Researcher: The target is Large polyvalent protein-associated domain-containing protein, from bacteria.

Target sequence: MLTFEKVLEVFGDYLQQDPLYEVITTSHGYTLMAWEPRRNDWYKARYMETPEILMDSLLDTYANFMEDQITDNERDLTEQETDEIKRQCDLLRAKCMSK

Starting nanobody, numbered sequentially along the chain: EVQLVESGGGLVQPGRSLTLSCAASGFNIISFIMGWYRQAPGKQRELVAAISIVTTRYIDSVRGRFTISRDNAKNSIYLQMNSLRPEDTALYYCARPEWVYDRDSDAEYWGQGTQVTVSS

Modeller: All structures and outcomes here are computed predictions, with no binding measurements behind them.

Researcher: The first round is I53->L, in the binder's CDR2. Does this variant hold on to the target more tightly?

Modeller: Seemingly yes, with a large predicted gain. Isoleucine rests against target A63 and I85. Leucine keeps I85 and trades A63 for target T82 and K86, while binder V54 also reaches K86. Moving the branch further from the backbone probably fits this helix better. This variant becomes the parent sequence.

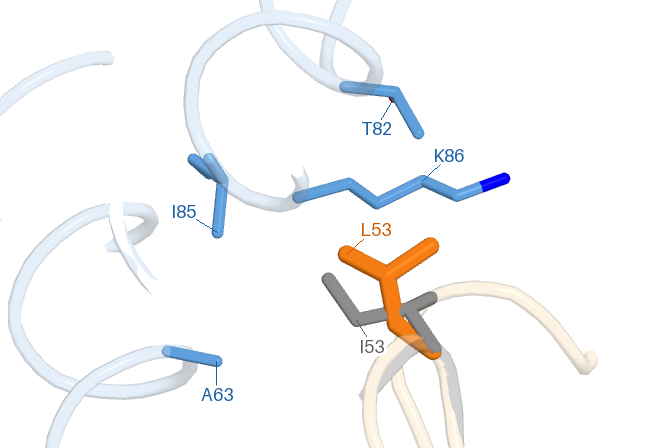
I53->L, with the old side chain gray, the new one orange, and target A63, T82, I85 and K86 blue. In every panel, a dashed line is a polar contact in that particular model; only those that persist from model to model count as bonds in the text.

Researcher: Assuming a variant with Y101->F and D102->N in CDR3 were built, would it beat the parent sequence at binding?

Modeller: Probably not; they're predicted to be even. Without its hydroxyl, binder residue 101 loses a hydrogen bond to target D56 and moves from target I53 to L32 and S57. Binder N102 gives up the salt bridge to target K44, and binder E98 leaves target Y43. The contacts don't explain why this costs so little. Neither mutation is kept.

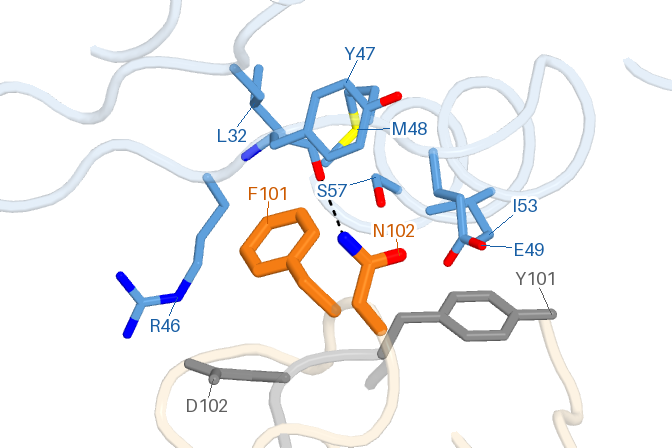
Y101->F and D102->N, with target residues including L32, R46, I53 and S57.

Researcher: What is the expected affinity change for V54->L in CDR2?

Modeller: A large decrease. Valine nestles among target L59, A63, K86 and C89, its backbone hydrogen-bonded to target R93. The leucine variant cannot be placed reliably on the target. Its longer side chain may not fit, though there are no contacts to confirm that.

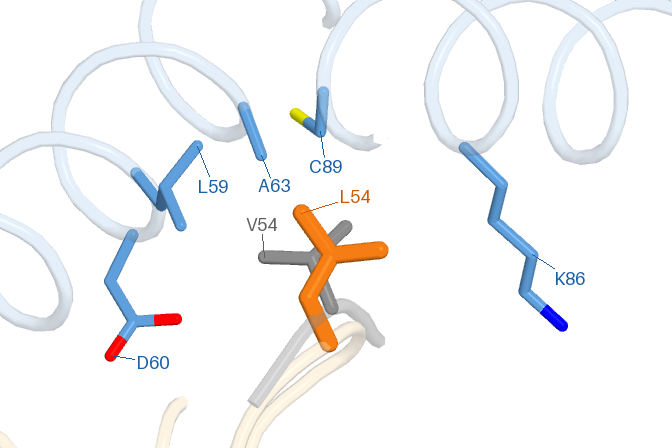
V54->L, with target L59, D60, A63, K86 and C89.

Researcher: Does pairing T56->I with R57->N in CDR2 lose affinity?

Modeller: No, it gains predicted affinity. Binder position 56 makes no lasting contact either way, and asparagine gives up the arginine's salt bridges to target D56 and D60. Meanwhile, binder W99 moves from target L32 and A34 to M48. These changes don't readily explain the gain, and neither mutation can be credited alone. Both join the parent sequence.

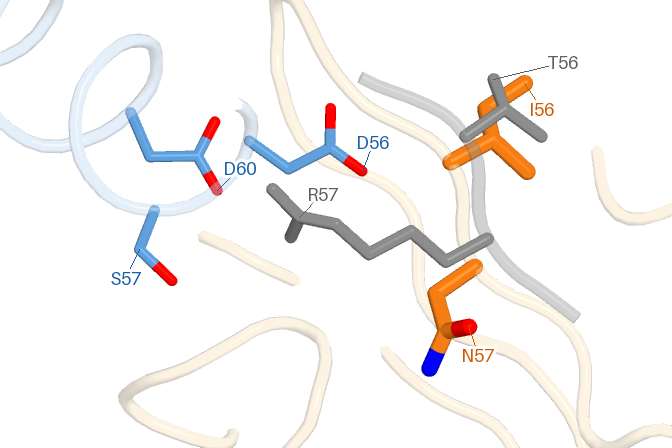
T56->I and R57->N, with target D56, S57 and D60.

Researcher: Does T55->R, in the same loop, give a tighter hold?

Modeller: Seemingly not; the modelled grip loosens sharply. Threonine lies against target D56, L59 and D60 and hydrogen-bonds to D60. Arginine forms a salt bridge there, but the binder shifts and its V54 loses the backbone bond to target R93. Complementary charge apparently cannot make up for the bulk.

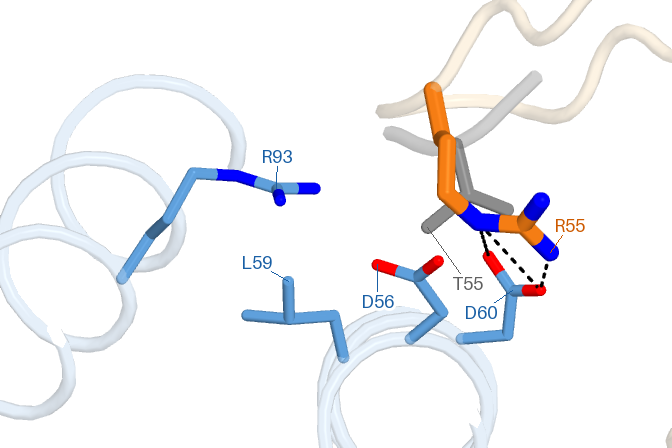
T55->R, with target D56, L59, D60 and R93.

Researcher: If the CDR2 variant L53->Y were built, would it outbind the parent sequence?

Modeller: Probably not; it is predicted to fall far short. Tyrosine still meets target T82, I85 and K86, but hydrogen bonds from binder N28 to target D76 and binder S31 to target E67 disappear. Accommodating the ring may pull CDR1 out of position, despite new contacts elsewhere.

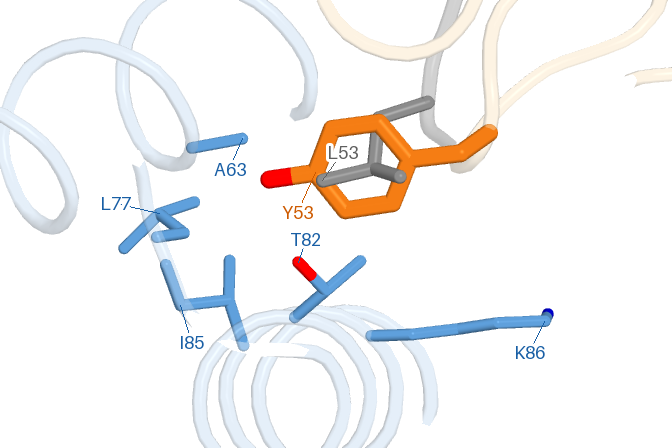
L53->Y, with target A63, L77, T82, I85 and K86.

Researcher: What affinity change is expected for N28->P in CDR1?

Modeller: None to speak of. Asparagine hydrogen-bonds to D76 in a target loop, whereas proline only grazes it, and binder V54 slips off target A63. That hydrogen bond appears dispensable. The parent sequence stays as it is.

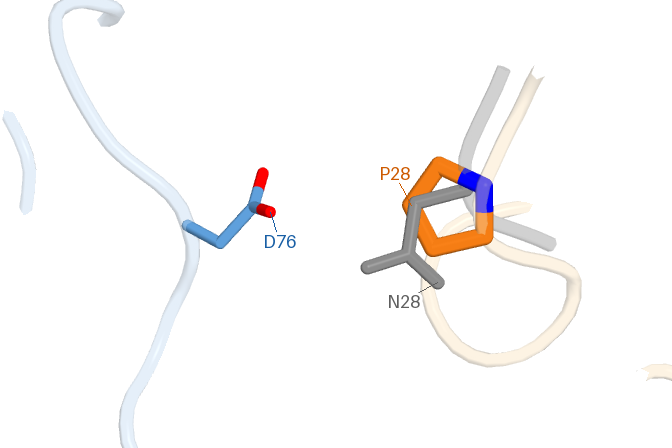
N28->P, with target D76.

Researcher: Does T55->Y in CDR2 cost affinity?

Modeller: Yes, a great deal in the prediction. Threonine's close fit and hydrogen bond to target D60 give way to glancing contact with target D56, D60 and R93. Binder V54 also loses target A63 and K86. As with arginine, the likely problem is a large side chain where a small one fits.

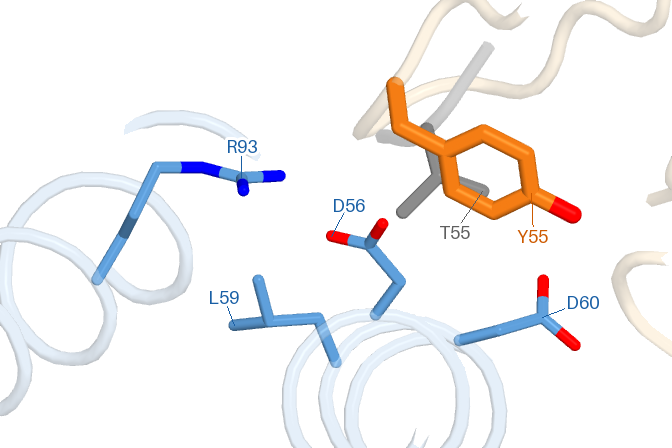
T55->Y, with target D56, L59, D60 and R93.

Researcher: Does V54->P, next door, grip the target more firmly?

Modeller: Seemingly not; its computed grip is much looser. Proline keeps target L59, A63 and C89 and the backbone bond to R93, but loses D60 and K86. Binder T55 also loses its hydrogen bond to target D60. Proline's constrained backbone may distort the loop, so being small and nonpolar seems insufficient.

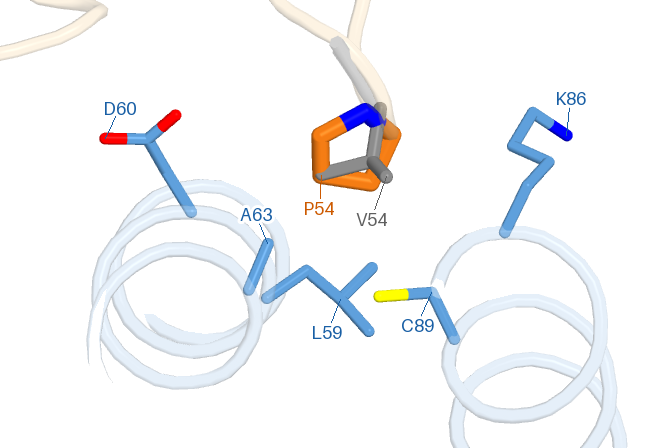
V54->P, with target L59, D60, A63, K86 and C89.

Researcher: Assuming E98->D and W99->Y were built together in CDR3, would they beat the parent sequence?

Modeller: Probably not; predicted binding is about level. Binder residue 98 exchanges a salt bridge with target R46 for a hydrogen bond to Y43 and contact with K44. Binder residue 99 leaves target R46, M48 and S57 for D60 and a hydrogen bond to N64, while binder Y101 loses target I53 and D56. The loop seems to find a comparable arrangement, and neither mutation is kept.

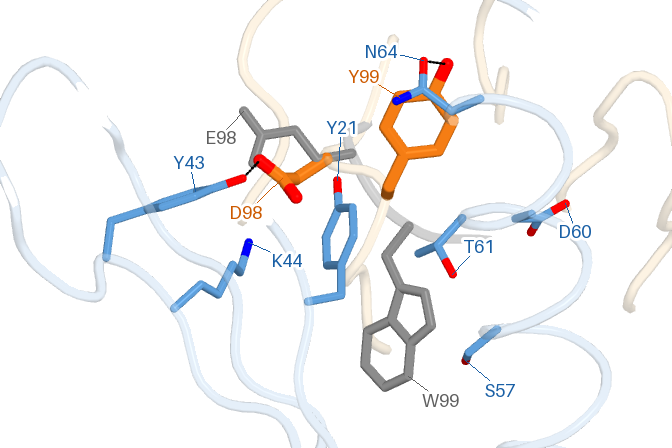
E98->D and W99->Y, with target residues including Y43, K44, S57, D60 and N64.

Researcher: What is the expected affinity change for V54->I in CDR2 with E98->T in CDR3?

Modeller: A steep decrease. Isoleucine retains most of valine's packing but loses the backbone bond to target R93. Threonine touches target K44 in place of the salt bridge to R46. The binder shifts, and its S31 loses the bond to target E67. Crowding at binder position 54 would fit the leucine result, but this round cannot separate the mutations.

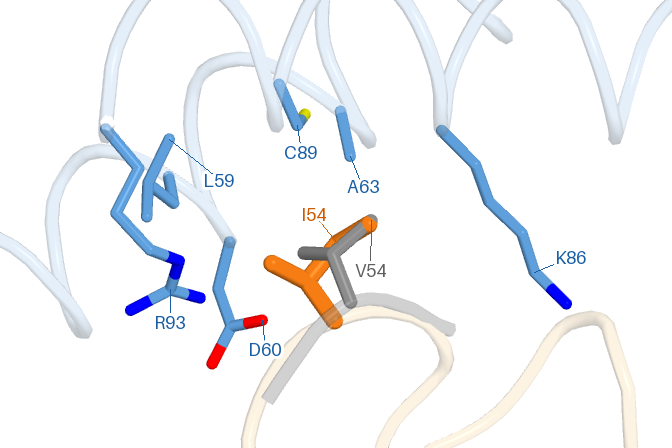
V54->I, with target L59, D60, A63, K86, C89 and R93.

Researcher: Does the CDR3 variant V100->I lose affinity?

Modeller: No, it is predicted to gain. Valine just brushes target D60, and isoleucine brushes D56 too. Binder R103 gains a hydrogen bond to the backbone of target Y47, while binder N28 and V54 let go of target D76 and D60, respectively. With such light contact, the benefit may be indirect, through the loop's shape. The mutation enters the parent sequence.

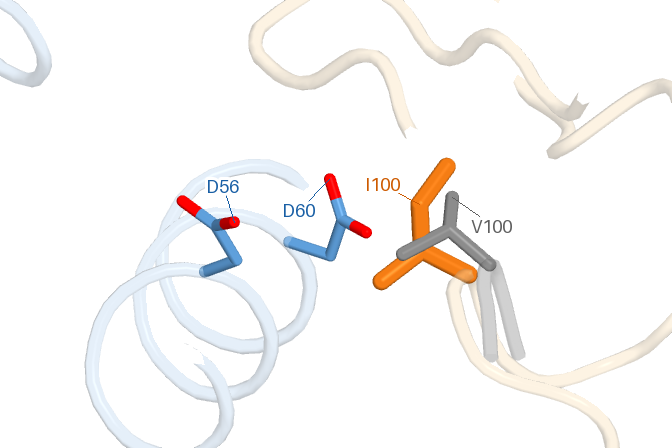
V100->I, with target D56 and D60.

Researcher: Does I30->L in CDR1 tighten the hold?

Modeller: Seemingly not; the modelled grip stays similar. Both side chains lean on target T82, which appears to accept either hydrophobic shape. Binder R103 loses its bond to target Y47 without evident cost. Isoleucine stays.

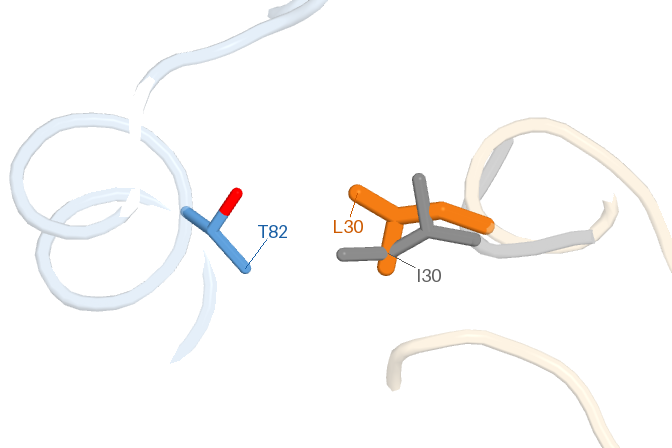
I30->L, with target T82.

Researcher: Would a variant with V54->M in CDR2 and Y101->R in CDR3 bind better than the parent sequence?

Modeller: Probably not; the prediction puts it far behind. Methionine reaches target D90 but leaves L59 and A63, and binder L53 comes off target T82. Arginine keeps target I53 but loses tyrosine's hydrogen bond to target D56. Methionine may be too long for valine's niche, though either mutation could be responsible.

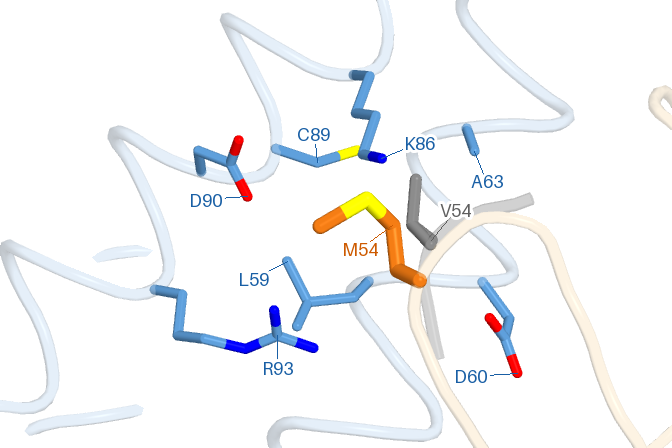
V54->M, with target residues including L59, A63, K86, C89 and D90.

Researcher: What is R103->E in CDR3 expected to do to affinity?

Modeller: Nothing to speak of. Arginine's hydrogen bond to the backbone of target Y47 goes, and glutamate finds no stable partner. Tolerance of a charge reversal suggests this position contributes little. The parent sequence is unchanged.

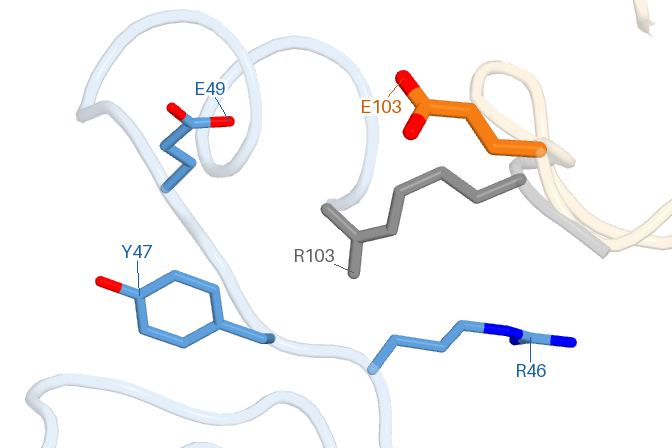
R103->E, with target R46, Y47 and E49.

Researcher: Does S52->D in CDR2 lose affinity?

Modeller: Yes, the computed loss is large. Serine hydrogen-bonds to target D60, while the aspartate variant has no dependable bound arrangement. Replacing a hydroxyl donor with a negative charge beside that carboxylate probably causes repulsion.

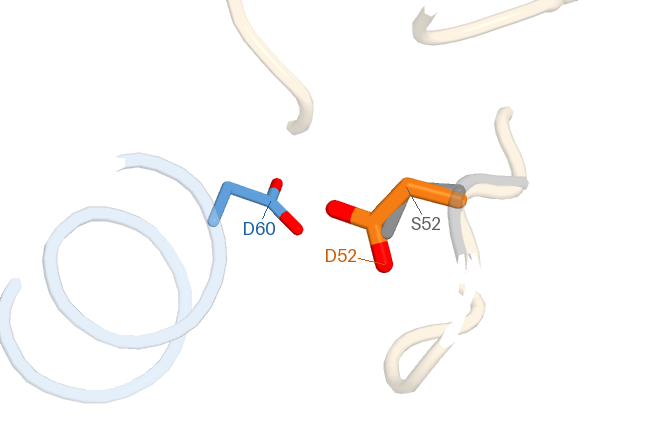
S52->D, laid onto the parent sequence's pose, with target D60.

Researcher: Does the CDR2 variant V54->Y hold on more tightly?

Modeller: Seemingly not; its predicted grip loosens. Tyrosine keeps target L59 and C89 and hydrogen-bonds to D90, but loses A63, K86 and the backbone bond to R93. Binder L53 also leaves target T82. The new polar contacts apparently don't repay the loss of valine's compact fit.

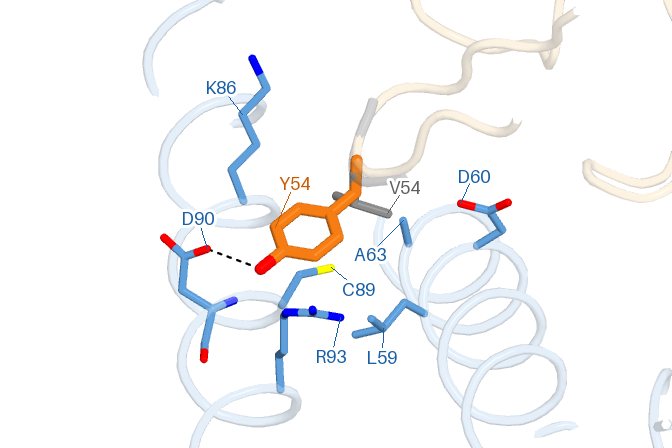
V54->Y, with target residues including L59, A63, C89, D90 and R93.

Researcher: Which design comes out best overall?

Modeller: The one carrying I53->L, T56->I, R57->N and V100->I. It is predicted to bind far better than the start, with a confidently modelled interface.

Its sequence: EVQLVESGGGLVQPGRSLTLSCAASGFNIISFIMGWYRQAPGKQRELVAAISLVTINYIDSVRGRFTISRDNAKNSIYLQMNSLRPEDTALYYCARPEWIYDRDSDAEYWGQGTQVTVSS

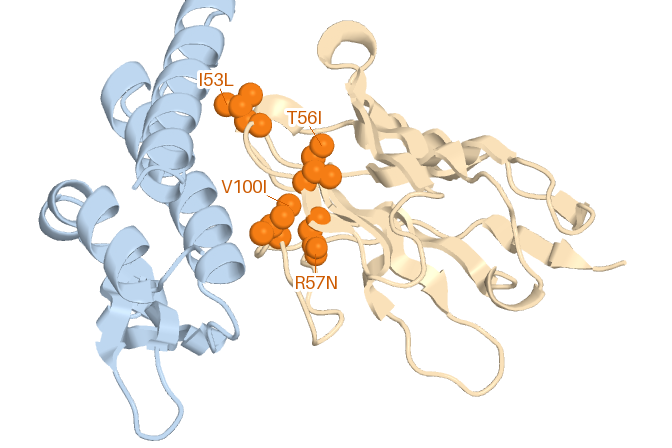
The whole final complex, with the target pale blue, the binder pale orange, and side chains that differ from the start as orange spheres.

Researcher: So what does this target want from a binder?

Modeller: The predictions favor a closely fitted CDR2 against the target's helices. Binder S52 and T55 offer small hydroxyl side chains to target D60. Binder L53 lays an aliphatic side chain across target T82, I85 and K86. Binder V54 fits among target L59, A63, K86 and C89, with its backbone bonded to R93, and every variant replacing it fares worse. In CDR1, binder S31 bonds to target E67, and either isoleucine or leucine at position 30 covers target T82.

CDR3 appears more forgiving. Binder E98 and D106 pair with the basic target residues R46 and K44, while binder W99 and Y101 supply aromatic packing and hydrogen bonds, yet several mutations in this loop leave predicted binding level. Isoleucine is favored over valine at binder position 100, and back in CDR2, I56 and N57 are favored as a pair, although none of these makes firm contact.

The predictions argue against a negative charge at binder position 52, an aromatic ring at 53, proline or anything larger than valine at 54, and bulky residues at 55, even when they offer a new salt bridge.